# Editing a nanobody against ureidoglycolate lyase

The target is ureidoglycolate lyase: MRTLTLEPLTAEAFAPWGDVVDAPAPGERPQLEASLAAIDGATAPVLAFNNVAPHALPFEATQMERHNRSSQCFIPLDVSRYVLMVALDVGGKPDMTRLRAFVARGDQAVNYHLGAWHHPMRVLDRPGRFAVLMWTTGRKPDDEEWADLTETVLLVG

The starting nanobody, numbered sequentially along its chain: EVQLVESGGGLVQPGGSLRLSCAASGFTGSHYADAWFRQAPGKEREGVSGINEMKGYIYYADSVKGRFTISSDNAKNTVYLQMNSLRPEDTAVYYCARDRGSYWALVLEEDFDYWGKGTLVTVSS

Backbone model:
Amino acid sequence: MRTLTLEPLTAEAFAPWGDVVDAPAPGERPQLEASLAAIDGATAPVLAFNNVAPHALPFEATQMERHNRSSQCFIPLDVSRYVLMVALDVGGKPDMTRLRAFVARGDQAVNYHLGAWHHPMRVLDRPGRFAVLMWTTGRKPDDEEWADLTETVLLVG
Amino acid sequence: EVQLVESGGGLVQPGGSLRLSCAASGFTGSHYADAWFRQAPGKEREGVSGINEMKGYIYYADSVKGRFTISSDNAKNTVYLQMNSLRPEDTAVYYCARDRGSYWALVLEEDFDYWGKGTLVTVSS
Repeated sequence: MRTLTLEPLTAEAFAPWGDVVDAPAPGERPQLEASLAAIDGATAPVLAFNNVAPHALPFEATQMERHNRSSQCFIPLDVSRYVLMVALDVGGKPDMTRLRAFVARGDQAVNYHLGAWHHPMRVLDRPGRFAVLMWTTGRKPDDEEWADLTETVLLVG
Repeated sequence: EVQLVESGGGLVQPGGSLRLSCAASGFTGSHYADAWFRQAPGKEREGVSGINEMKGYIYYADSVKGRFTISSDNAKNTVYLQMNSLRPEDTAVYYCARDRGSYWALVLEEDFDYWGKGTLVTVSS
């Protein structure tokens, strides 16, 4: 078992895996058009509204997932804080030597780029609600790849 | 071979409670969405509740919110539906279903690949 300490989420630190959009100031209008992507038959847009039950820290991570044909944008609607765990790719698996974990504020949206290894969303403090935008193929199995981590990772605050 | 087996159905008076169980066997991996559907006589099958424990999603149909609770026990590979404050309208065959895919604890029956044979719940005086 290895321990991974959460870092504050910033766009610079998250850049290898995706984009971070902070709440805009009045008059600002940040856009993610170039980073929203769908390829290889992922033509069906899905806008989903999720309610995610909270987890306490510390918690264990044993698997990660990725979507090779679609970006996946998470937009907090009513979230205290949430946790992202990501890995770079090595040989089609999460690179256990380059794991990062972040704690995000409830006013930060994230967009995972195509193929970014990530742990399922975990929220803290109270249930969290998100809008999620991605594209699917409309076929089964759809664009969701899972990998077991080669050792359990304990995420700590 | 993969299999889903429901149990716990029966006859119960209005206001009573039942707990349904769905035992899964033969499946590999741990990232499934599980759901309960029901079909009353003469009606289309409808989604009741769903759970994706790995992603932390739970769904309830409006008609059962506050009365039914879905849960899972991964060590036993079993999904439960606790049904409280039962009404005659809850009379139906209840089916357990499992989806390897994604979503989102959805309760559209075309999204589920694996189905149990059902267990009858009768709510009647």

All structures and binding changes here come from a computer model's assessment of predicted interfaces, not from measurement.

## Charged contacts in CDR3 and CDR2

Trial 1 makes Asp99→Asn/Asp113→Glu in the binder's CDR3, where both aspartates form salt bridges with target Lys140. Predicted binding is diminished, and the variant has no reliable pose. Asparagine removes a charge and glutamate holds one farther out, so either could disturb the pairing. The starting design remains the parent sequence.

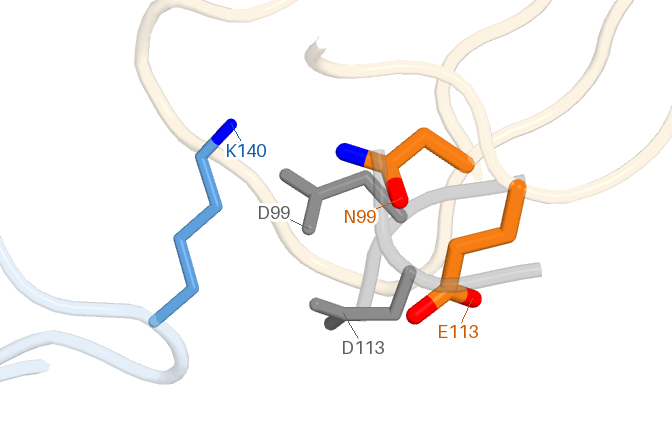
Asp99→Asn/Asp113→Glu beside target Lys140, with old side chains gray, new ones orange and target residues blue. These views use one predicted model apiece and draw its polar contacts as dashes; the text goes by what most predictions agree on, which may be fewer bonds.

Trial 2, Tyr103→Ser, replaces a CDR3 ring that only grazes target Asn50. The computed call is essentially no change, so the parent sequence stays. Serine makes no lasting contact, suggesting that the ring contributes little.

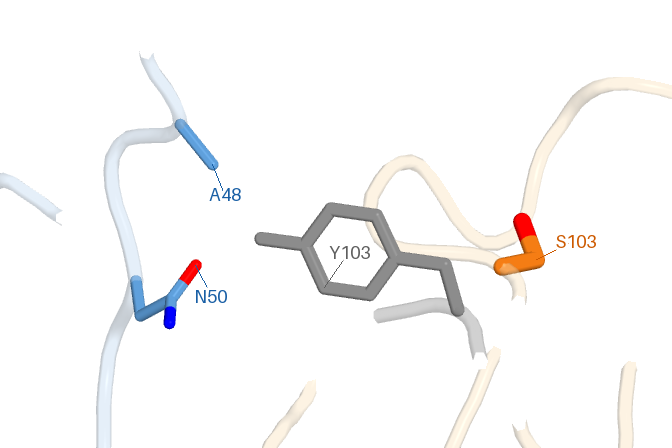
Tyr103→Ser with target Ala48 and Asn50.

Trial 3 is Lys55→Ile in CDR2. The lysine forms salt bridges with target Glu65 and Glu144 and lies against target Pro120 and Trp146. Predicted affinity falls far below that of the parent sequence, and no convincing pose emerges. Lysine probably suits this spot because it offers both a hydrocarbon stem for the rings and a positive tip for the acids. Isoleucine offers only hydrocarbon.

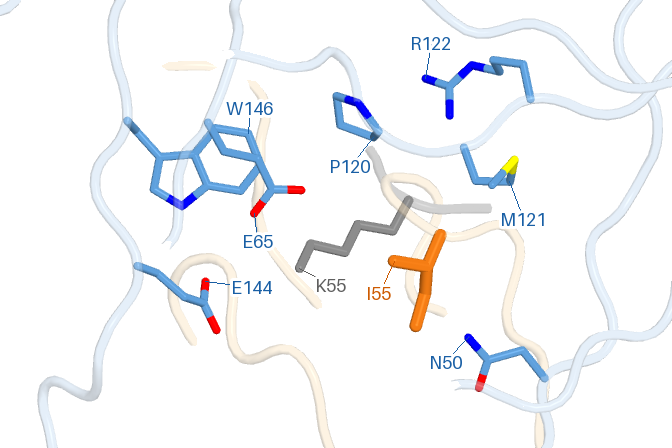
Lys55→Ile among target Glu65, Pro120, Glu144 and Trp146.

Trial 4 combines Asp99→Thr/Gly101→Phe/Asp113→Tyr. The aspartates pair with target Lys140, while Gly101 brushes target Glu144. The computed verdict is a severely impaired binder that the model cannot place reliably. Lost charges are a plausible cause, though a bulky ring in place of glycine could also distort CDR3.

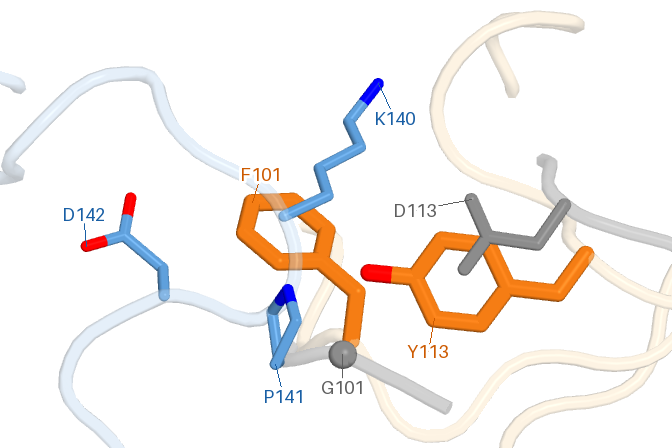
Gly101→Phe/Asp113→Tyr near target Lys140, Pro141 and Asp142.

## CDR1 and the CDR2 loop

Trial 5 makes Ser30→Ile/Phe112→Leu. Ser30, in CDR1, hydrogen-bonds to target Gln63, and Phe112, in CDR3, lightly touches target Lys140. Modelled binding weakens and the pose becomes uncertain. Isoleucine may fit poorly beside a polar amide, or the phenylalanine may help shape its own loop; this trial cannot separate the two.

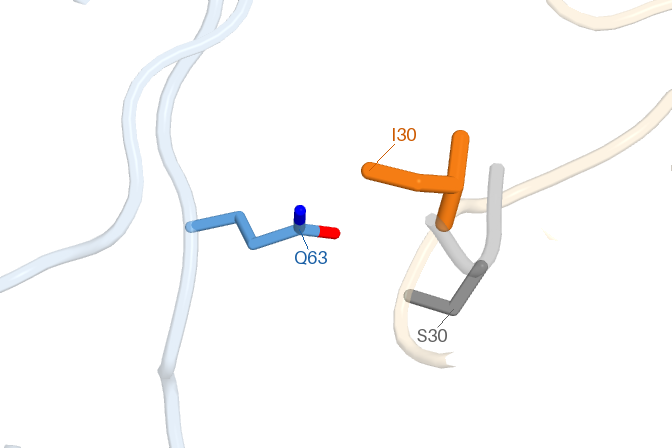
Ser30→Ile beside target Gln63.

Trial 6, Lys55→Leu, returns to the lysine that links target Glu65 and Glu144 and rests on target Pro120 and Trp146. The prediction is a loss, again without a dependable pose. The drop is milder than with isoleucine, but both results suggest that hydrophobic bulk cannot replace the charged tip.

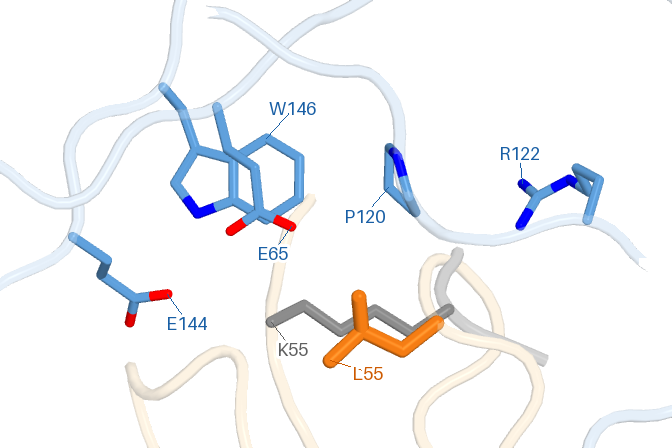
Lys55→Leu among target Glu65, Pro120, Glu144 and Trp146.

Trial 7 is His31→Phe, at a CDR1 ring that sits against target Trp146. Expected affinity is below that of the parent sequence, and the model finds no settled arrangement. Phenylalanine is still aromatic, so histidine's smaller size or polar nitrogens may matter here, close to target Gln63.

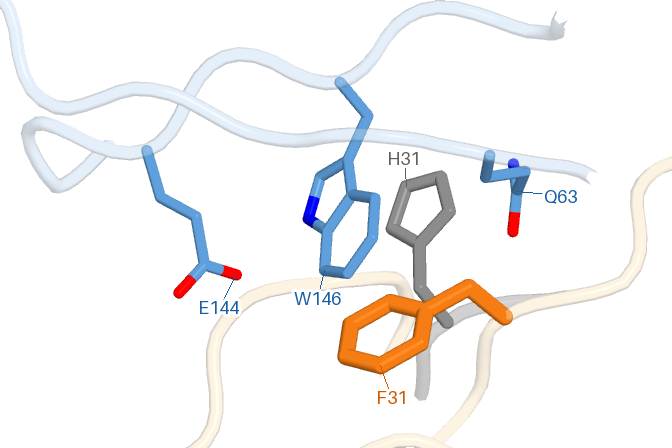
His31→Phe with target Gln63, Glu144 and Trp146.

Trial 8, Gly56→Ser, adds a side chain where the binder's backbone hydrogen-bonds to the backbone of target Ala53. The variant is predicted to be a much poorer binder, with no trustworthy pose. Glycine allows close approach and backbone angles that other residues disfavor, and this loop probably needs one or both.

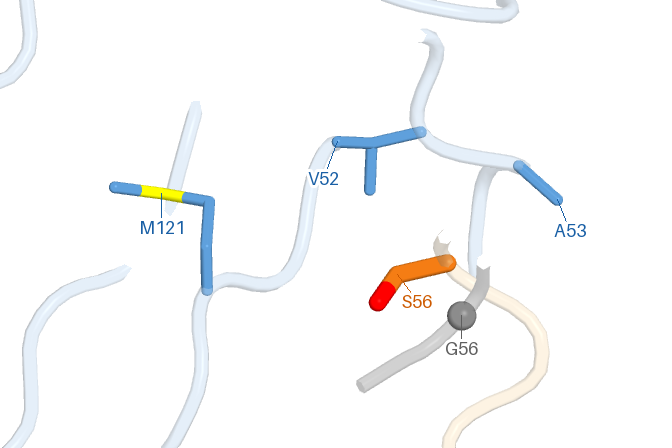
Gly56→Ser near target Val52, Ala53 and Met121.

Trial 9 makes Met54→Gln/Lys55→Tyr/Tyr57→Asn. Met54 lies against target Pro120 and Trp146, and its backbone hydrogen-bonds to target Arg122. Lys55 shares that packing and pairs with the target's glutamates, while Tyr57 hydrogen-bonds to target Asn50 and covers it and Val52. Computed binding is reduced, and the pose is unresolved. Losing the lysine could suffice, so little can be concluded about the other positions. The starting design is still the parent sequence.

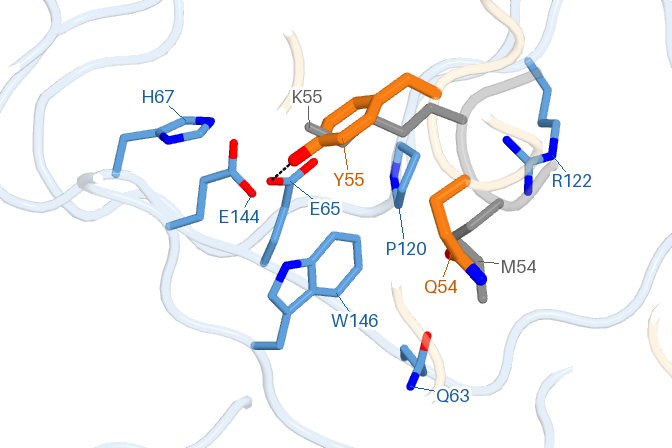
Met54→Gln/Lys55→Tyr near target Glu65, Pro120, Arg122, Glu144 and Trp146.

## The target strands around Asn50 and Met134

Trial 10 combines Ile58→Tyr/Arg100→His/Tyr103→Asp. Ile58 has no consistent contact, Arg100 skims target Glu144, and Tyr103 skims target Asn50. The predicted call is a gain, and this variant becomes the parent sequence.

Tyr58 now makes a backbone-to-backbone hydrogen bond with target Asn51 and lies across target Asn51, Val52 and Ala53. Asp103 hydrogen-bonds to target His67 and Gln72, bonds through its backbone to target Asn50, and meets target Met134. His100 has no stable partner. Elsewhere, Asp99 presses against target Lys140, while the hydrogen bonds from Ser30 and Tyr57 disappear. The new contacts apparently outweigh these losses and the nearness of Asp103 to the like-charged target Glu65 and Glu144, although no single edit can be credited.

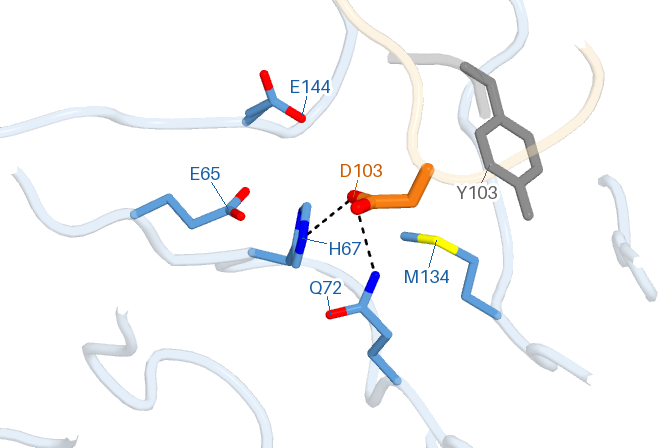
Tyr103→Asp, with the two binders superimposed, among target Glu65, His67, Gln72, Met134 and Glu144.

Trial 11 is His31→Met/Gly56→Ile/Glu110→Ala. His31 now hydrogen-bonds to target Gln63 as well as touching target Trp146. Gly56 keeps its backbone bond to target Ala53, and Glu110 just reaches target Lys140. Modelled affinity is far below that of the parent sequence, with no credible pose. Given the earlier serine result, replacing glycine is the leading suspect, though losing the histidine may contribute.

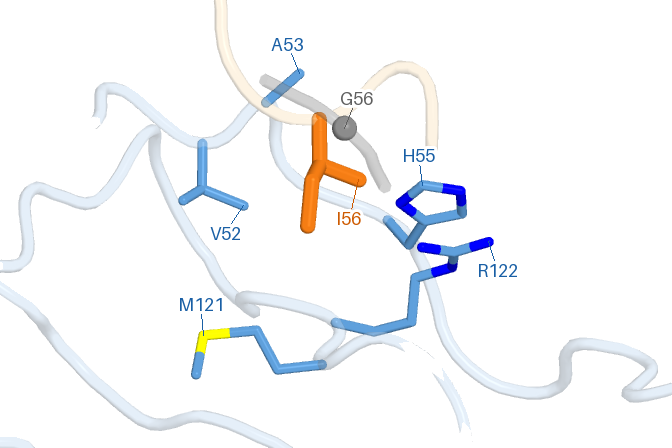
Gly56→Ile, overlaid on the parent sequence's pose, near target Val52, Ala53, His55 and Arg122.

Trial 12, Tyr57→Leu, changes a ring resting on target Asn50 and Val52. The computed verdict is a roughly equivalent binder, and the edit is not kept. Leucine touches only Asn50. The neighboring Tyr58 loses its hold on target Asn51 and Val52, while the backbone of Ser30 gains a hydrogen bond to target Gln63. Position 57 does not seem to require a ring.

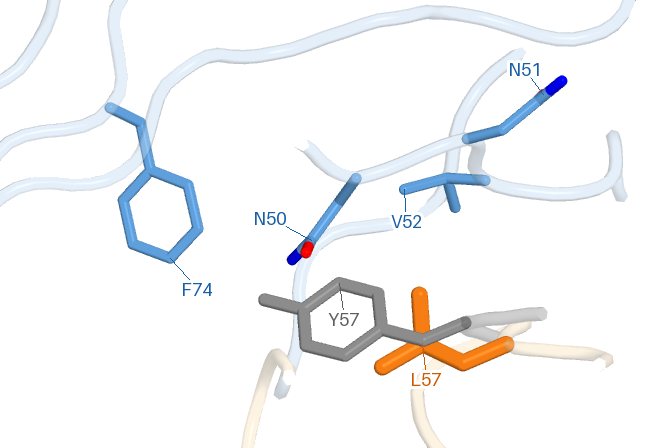
Tyr57→Leu beside target Asn50, Asn51 and Val52.

Trial 13 makes Gly56→Asn/Tyr58→Asn. The glycine bonds to the backbone of target Ala53, and the tyrosine bonds to target Asn51 while covering the stretch through Ala53. Predicted binding is sharply diminished. Asn56 touches Ala53 and hydrogen-bonds to its backbone, but the link between the two backbones is gone, and Asn58 makes no sustained contact. Tyr57 comes off target Asn50 and Val52, and Asp99 stops packing against target Lys140. CDR2 appears to loosen from the strand, which a new bond from Ser30 to target Gln63 does not offset.

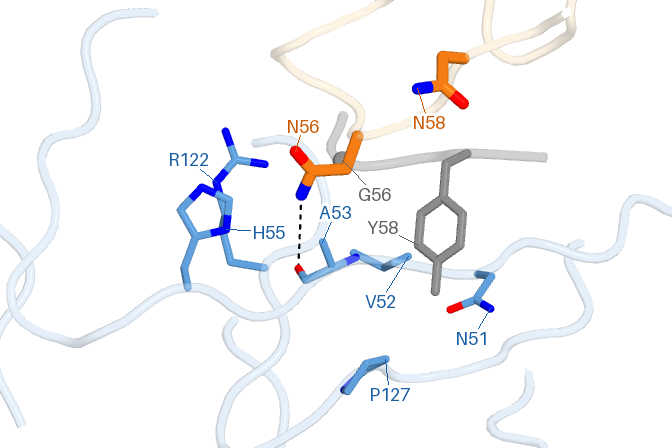
Gly56→Asn/Tyr58→Asn along target Asn51, Val52 and Ala53.

Trial 14 is Trp104→Tyr, at a CDR3 residue lying on target Val46 and Thr136. The prediction is a large gain, and the variant becomes the parent sequence. Tyrosine keeps those contacts, adds packing against target Met134 and hydrogen-bonds to target Asp142. The smaller ring probably settles better onto this largely nonpolar patch, with its hydroxyl available to a polar neighbor.

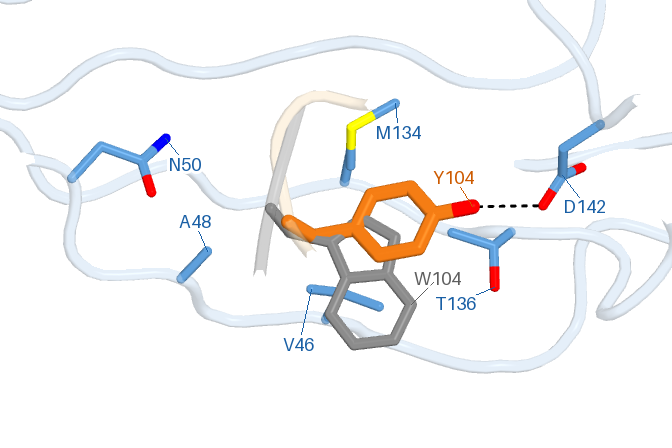
Trp104→Tyr among target Val46, Ala48, Met134, Thr136 and Asp142.

Trial 15 pairs Ser30→Asp/Tyr57→Ile. Ser30 has no regular partner at this stage, and Tyr57 rests on target Asn50 and Val52. Expected affinity rises above that of the parent sequence, so both edits are carried forward. Asp30 only grazes target Gln63, and Ile57 sits against target Asn50. Packing is gained between Lys55 and target Trp146 and between Asp103 and target Met134, while Tyr104 leaves target Thr136. A small shift in seating may be responsible, but the contacts do not clearly explain the gain.

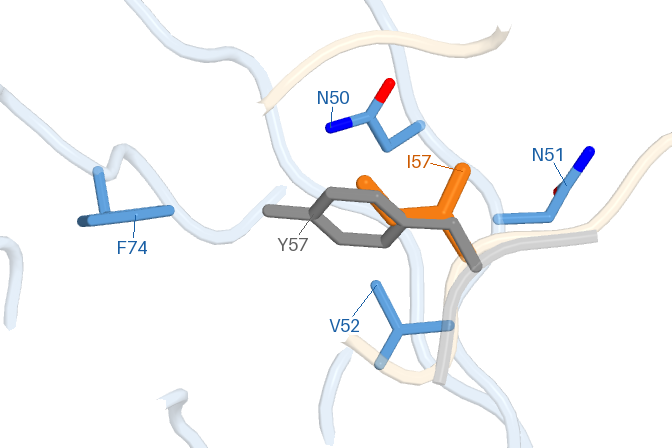
Tyr57→Ile beside target Asn50, Asn51 and Val52.

## Around target Glu65 and Lys140

Trial 16 combines Lys55→Arg/Ile57→Tyr/Asp103→Trp. Lys55 holds target Glu65, Glu144, Pro120 and Trp146, and Ile57 touches target Asn50. Asp103 hydrogen-bonds to target Asn50, His67 and Gln72 and meets target Met134. The modelled verdict is a greatly impaired binder, and the parent sequence stands.

Arg55 keeps the salt bridges but loses the packing, while Tyr57 hydrogen-bonds to target Asn50 and regains Val52. Trp103 trades the aspartate's hydrogen bonds for nonpolar contact with target Val46, Ala48, Val132 and Met134. Tyr104 loses contact with target Ala48, and Asp99 packs less closely on target Lys140. The lost hydrogen bonds and crowding of Tyr104 are plausible causes, but arginine may share the blame, and the return to Tyr57 undoes part of the previous trial.

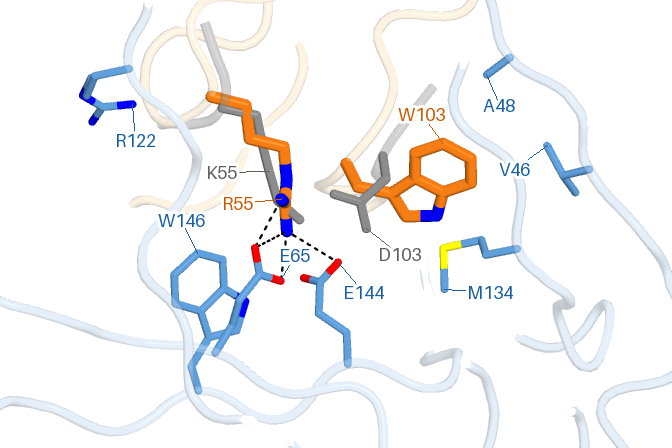
Lys55→Arg/Asp103→Trp among target Val46, Ala48, Glu65, Met134, Glu144 and Trp146.

Trial 17, Asp99→Tyr, replaces a residue that both packs against target Lys140 and forms a salt bridge with it. Computed binding drops steeply, and the edit is discarded. Tyr99 finds no lasting partner. Tyr58 gains a backbone hydrogen bond to target Asn51, and Tyr104 exchanges target Ala48 for Thr136, without making up the loss. This lone edit supports what the earlier combinations suggested: a compact acid suits position 99.

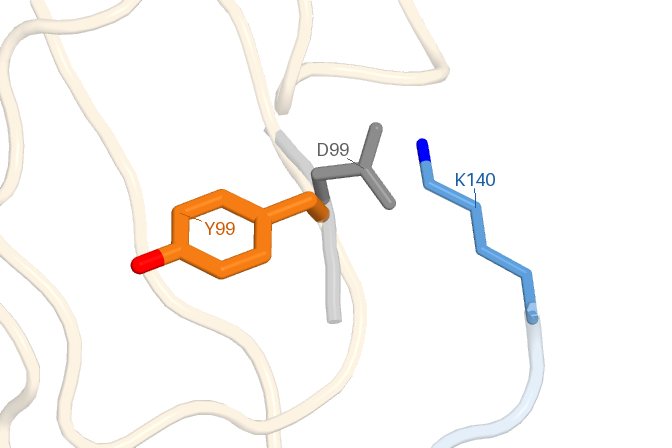
Asp99→Tyr beside target Lys140.

## What this target wants from a binder

The best design comes from trial 15. It carries Ser30→Asp/Tyr57→Ile/Ile58→Tyr/Arg100→His/Tyr103→Asp/Trp104→Tyr, has a confidently modelled interface, and is predicted to bind far better than the starting nanobody.

Its sequence is: EVQLVESGGGLVQPGGSLRLSCAASGFTGDHYADAWFRQAPGKEREGVSGINEMKGIYYYADSVKGRFTISSDNAKNTVYLQMNSLRPEDTAVYYCARDHGSDYALVLEEDFDYWGKGTLVTVSS

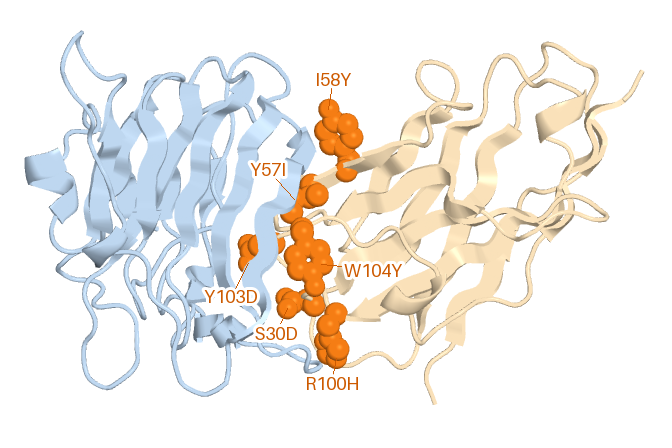
The final complex, with the target pale blue, the binder pale orange and side chains that differ from the start as orange spheres.

In CDR2, the predictions favor Lys55 against the target's Glu65, Glu144 and Trp146, and Gly56 for the backbone bond to target Ala53. Tyr58 extends that contact along the strand, while position 57 accepts an aliphatic side chain. Met54 packs on target Pro120 and Trp146, though it is never edited alone. In CDR1, they favor the small polar ring of His31 between target Gln63 and Trp146.

In CDR3, they favor acids facing target Lys140, most clearly Asp99, with Asp113 and the backbone of Asp111 alongside. Asp103 supplies hydrogen bonds to target His67 and Gln72, although its benefit is never isolated. Tyrosine at 104 is the clearest single predicted improvement. In the final model it rests on target Val46 and Ala48 without the bond to Asp142, so ring fit may matter more than that bond.

The predictions argue against adding a side chain at 56, putting hydrophobic residues at 55, removing the charge at 99 or placing phenylalanine at 31. They also caution, less directly, against trading the polar contacts at 103 for hydrophobic bulk.